The target was cytosine-containing mismatch-binding protein 1 from Schizosaccharomyces pombe.

Target sequence: MVFAIRIRQFHTTLVSAEKNGLQKLIPPRLKTIWNQMLVETKGAGNGPERFEMIRQKYKALTADEIQKYKNKLQEQFDAEKKRFMETLRSFTPTEIDSENRRRSKEAHSTGSRYYRLRHPDVPKKPSSAFILFYKELRNNPKLRQELGIPEAISTLVEETQNASKAWKELAEDKKKPFIDKSKALKEQYDKFMKEAGFR

Starting binder sequence: DDDDFDEDDVEEFYDVIEEVLDAEMELQGIFFDEEIYDDAKSALISLFRASLKNPDTPFTDQKVENLVRSFAKKYGVKIQ

The structures were computed rather than measured, so every effect on binding is a prediction too.

The first mutant, F48P+P55W, was predicted to bind less tightly than the starting design, which remained the reference. The binder's Phe48, in helix 2, had rested against the target's Tyr134 and Leu156, and its loop residue Pro55 against the target's Phe130 and Ser164. The mutant could not be placed reliably on the target. Proline at 48 removed an aromatic ring and may have disturbed the helix, but its effect could not be separated from that of the bulky tryptophan.

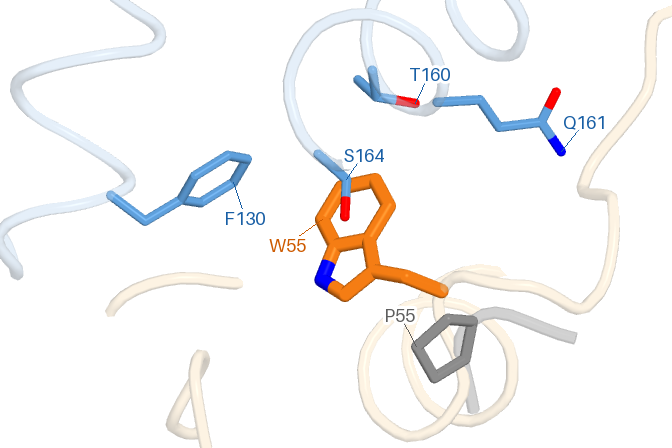
P55W near target Phe130 and Ser164, with the old binder laid onto the new pose, the old side chain gray, the new one orange and target residues blue. Here and below, any dashes link polar atoms that lie close in one sampled model; some don't hold up in repeat predictions, and the text doesn't count them.

F31Y was likely a wash, and was not kept. In this binder loop, tyrosine preserved phenylalanine's packing against the target's Trp34 and Phe51 and also reached its Arg55. The binder shifted, gaining hydrogen bonds near its N-terminus and losing contacts elsewhere, so the hydroxyl seemed to offer no net advantage.

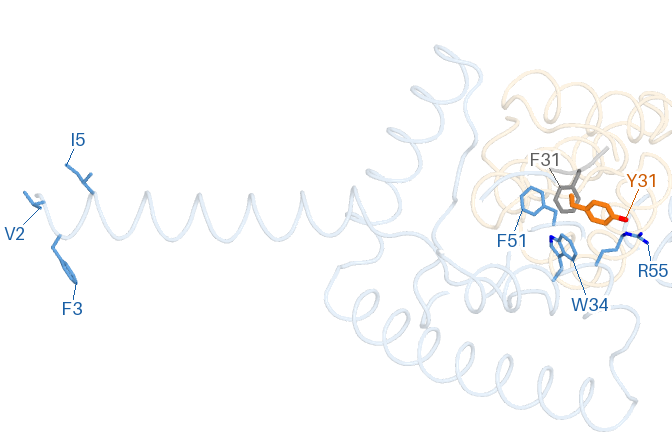
F31Y with the target's Trp34, Phe51 and Arg55.

For D39E, the modelled interface bound about as well as before, and the reference stood. Asp39, in binder helix 2, had formed a salt bridge with the target's Arg113, whereas the longer glutamate found no lasting partner. Either that bridge mattered little, or new contacts from the binder's Asp2 in the shifted pose made up for it.

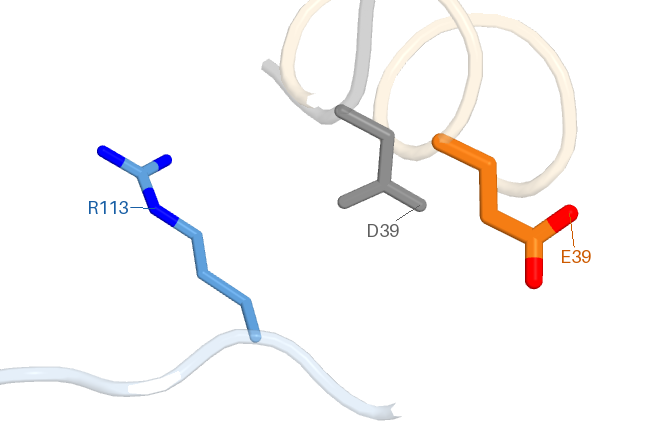
D39E with the target's Arg113.

With S42D, predicted affinity improved slightly, and this mutant became the reference. Ser42, also in helix 2, had made no consistent contact. Aspartate formed a salt bridge with the target's Arg29 and a hydrogen bond with its Tyr115, suggesting that a carboxylate put an idle position to use.

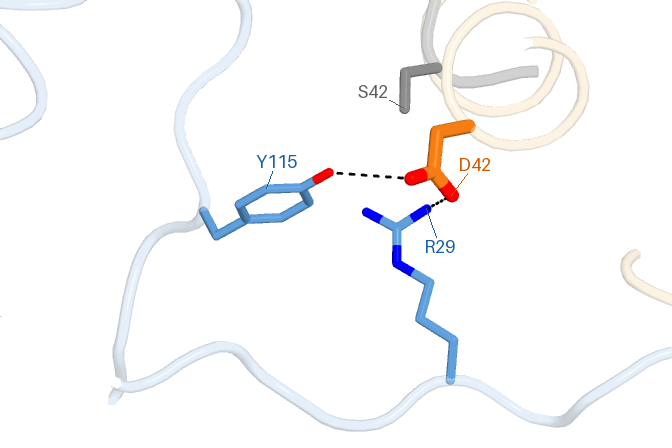
S42D with the target's Arg29 and Tyr115.

After F48H, computed binding moved downward, and the change was dropped. The binder's Phe48 had lain against the target's Tyr134, Leu156 and Thr160, while histidine left the binding mode uncertain. This largely nonpolar patch probably suited a phenyl ring better than a smaller, more polar imidazole.

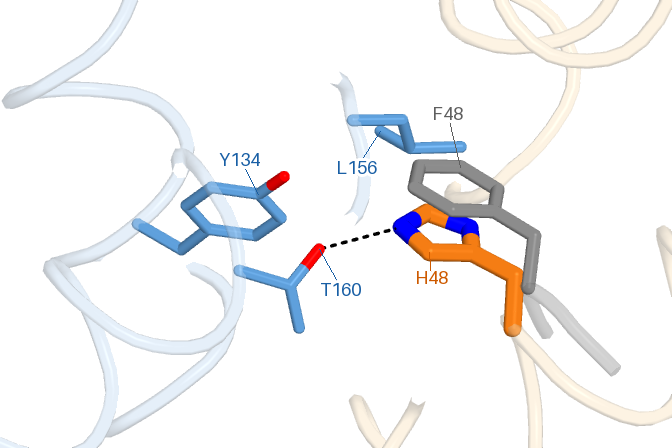
F48H with the target's Tyr134, Leu156 and Thr160.

The D6Y+F48L complex was predicted to be less tight than the reference, so neither change was kept. The binder's Asp6 had only grazed the target's Lys124 and Lys125, and tyrosine, in a shifted pose, packed against its Arg116 and Lys125. Leucine at 48 held on to the target's Leu156 but lost Tyr134 and Thr160. That fitted a need for phenylalanine's broad face, although the tyrosine may also have contributed.

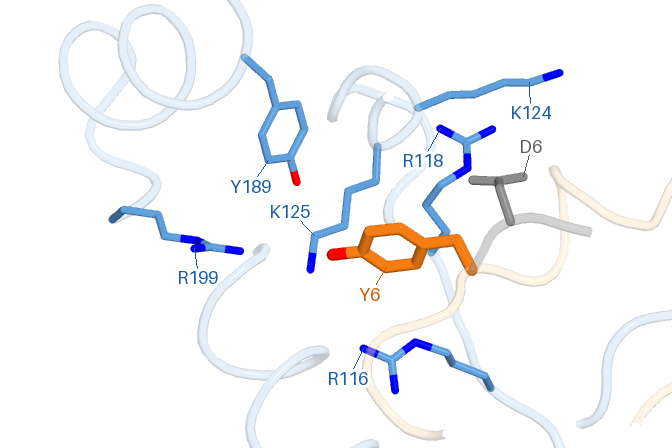
D6Y with the target's Arg116, Arg118, Lys124 and Lys125.

F31L+S51K was likely an improvement, and became the reference. The binder's Phe31 had been touching the target's Phe51 and Arg55, while leucine settled among its Leu38, Gly47, Arg50 and Phe51. In binder helix 2, Ser51 had only brushed the target's Phe130 and Thr160, but lysine hydrogen-bonded to its Ser164. A better nonpolar fit, a longer polar reach or both could have been responsible.

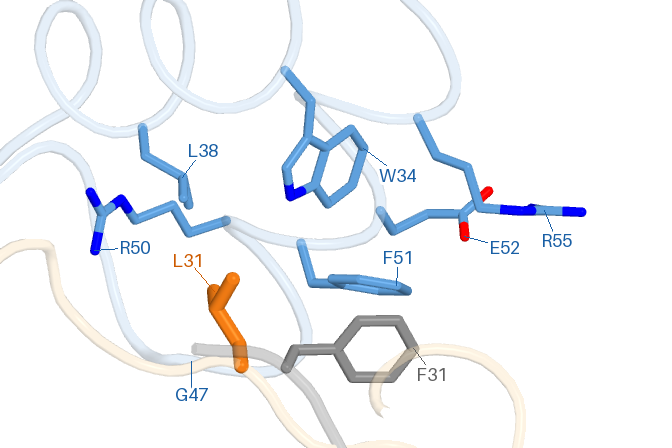
F31L with the target's Leu38, Gly47, Arg50, Phe51 and Arg55.

For D8K, the modelled interface bound far worse, and the change was discarded. Asp8, in binder helix 1, had formed a salt bridge with the target's Arg118 and leaned against its Lys124. With lysine there, no dependable arrangement of the complex emerged. Reversing the charge presumably turned attraction to this basic loop into repulsion.

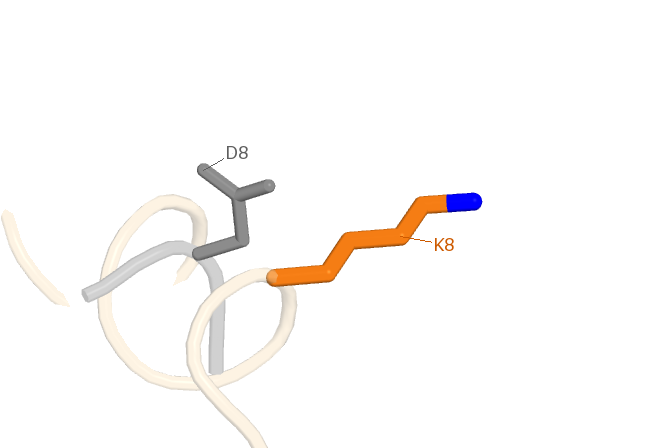
D8K, with the old binder laid onto the new pose.

With E26Y, predicted affinity was roughly maintained, and the reference stayed. Glu26, in binder helix 1, had packed against the target's Phe51 and paired with its Arg55. Tyrosine instead lay against the target's Arg55 and Lys59, hydrogen-bonding to the lysine, in what looked like an even trade for the salt bridge.

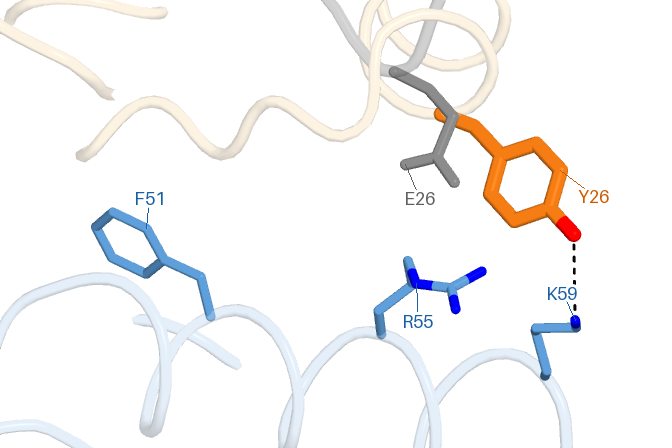
E26Y with the target's Phe51, Arg55 and Lys59.

After P55A, computed binding moved neither up nor down appreciably, so proline stayed. Alanine touched the target's Phe130 and Ser164 just as proline had, suggesting that this binder loop did not depend on the rigid ring.

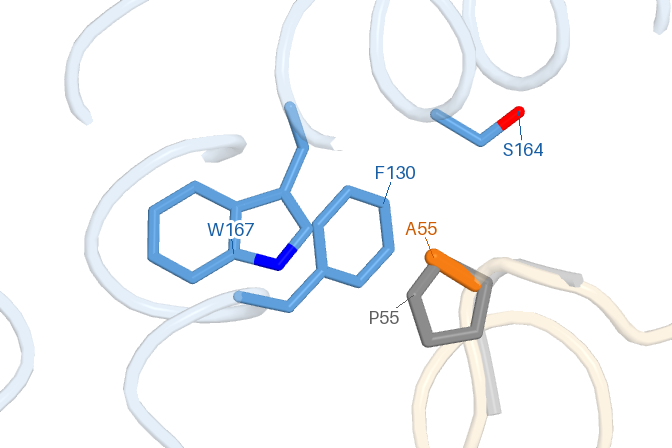
P55A with the target's Phe130, Ser164 and Trp167.

The P55T mutant was predicted to bind about as tightly as the reference, and was also set aside. Threonine kept the same packing partners and added backbone hydrogen bonds with the target's Ser164 and Lys168. The pose shifted, however, and the binder's Asp9 lost its salt bridge to the target's Lys135, so gains and losses may have cancelled.

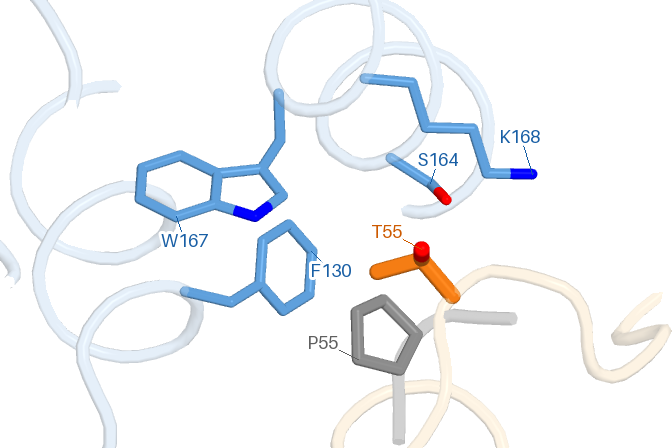
P55T with the target's Phe130, Ser164, Trp167 and Lys168.

D6N+D39E+S46D was likely a slight improvement, and all three changes entered the reference. The binder's Asn6 kept aspartate's hydrogen bond to the backbone of the target's Lys125, but no longer packed against its Lys124. In helix 2, Asp39 had by then no stable partner, and glutamate merely skimmed the target's Arg113. Position 46 went from a glancing contact with that arginine to a salt bridge. The bridge was a plausible source of the gain, but the pose moved and S46D was never tried alone.

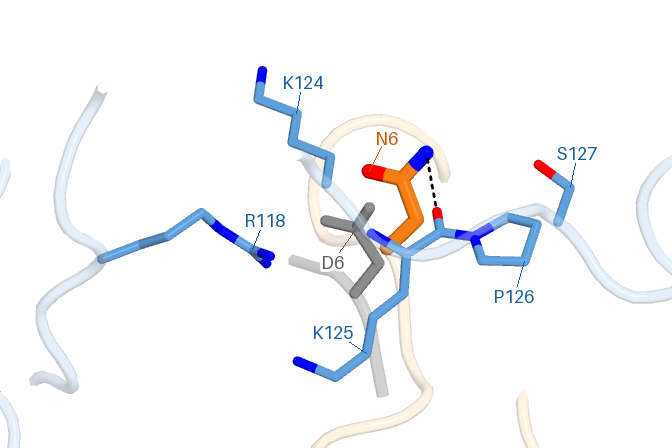
D6N with the target's Lys124, Lys125, Pro126 and Ser127.

For D4Q+F13E+E26D, the modelled interface bound slightly worse, and the reference held. The binder's Asp4 had been at the fringe of the target's Lys125 and Pro126, and glutamine made no persistent contact. Phe13, in binder helix 1, had covered the target's Tyr134, Arg138 and Leu156, whereas glutamate offered only a salt bridge to Arg138. Aspartate at 26 kept the bridge that glutamate was by then making to the target's Lys59, and added its Arg55. Lost aromatic packing may have outweighed the new charge pairs, though no change was isolated.

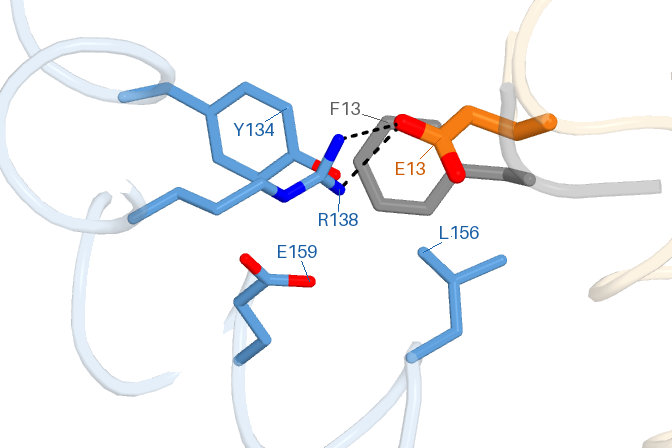
F13E with the target's Tyr134, Arg138, Leu156 and Glu159.

With N6A, predicted affinity improved, and the change was kept. The binder's Asn6 had hydrogen-bonded to the backbone of the target's Lys125, while alanine scarcely reached its Ile131, so the local contacts did not explain the gain. The small side chain may have let the binder's loop resettle, since its Asp3 gained a hydrogen bond to the target's Tyr114, and its Asp4 came to rest against the target's Arg116 and Lys125.

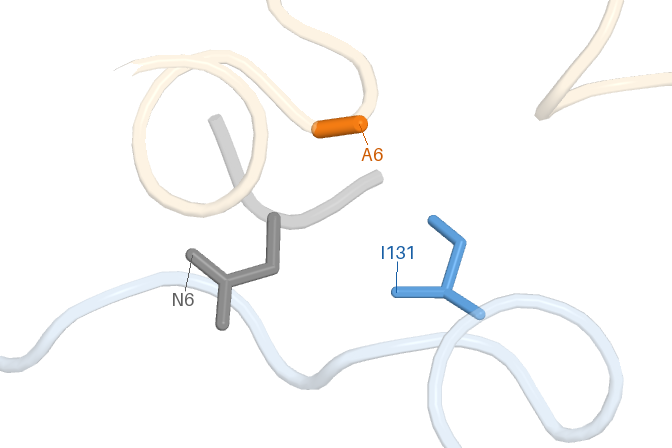
N6A near the target's Ile131, with the old binder laid onto the new pose.

That mutant was the best overall, differing from the start by D6A+F31L+D39E+S42D+S46D+S51K. It was predicted to bind far better than the starting design, with moderate confidence in its interface.

Final binder sequence: DDDDFAEDDVEEFYDVIEEVLDAEMELQGILFDEEIYDEAKDALIDLFRAKLKNPDTPFTDQKVENLVRSFAKKYGVKIQ

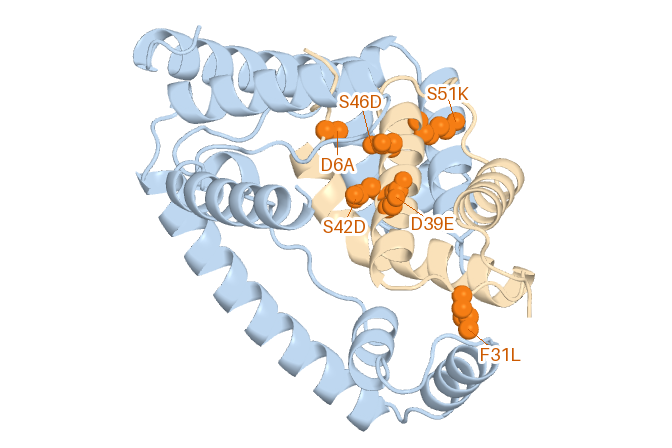
The whole final complex, with the target pale blue, the binder pale orange and side chains that differ from the start as orange spheres.

The predictions favored a binder that met the target's basic residues with acids. The clearest case was binder Asp8 against target Arg118, with a smaller benefit from Asp42 against Arg29 and possibly from Asp46 against Arg113. The binder's Asp3, Asp4, Asp9 and Glu12 extended that pattern in the final model. The target's patch around Tyr134 and Leu156 appeared to prefer large nonpolar rings, supplied by binder Phe48 and, less certainly, Phe13.

Leucine at binder position 31, beside the target's Trp34 and Phe51, was favored together with lysine at 51, which reached the target's Ser164. Alanine was preferred to asparagine at 6, while 26 accepted glutamate or tyrosine, and 55 accepted the compact proline, alanine or threonine. The predictions argued against replacing the phenylalanines at 13 and 48 with smaller or more polar residues, and most strongly against a positive charge at binder position 8.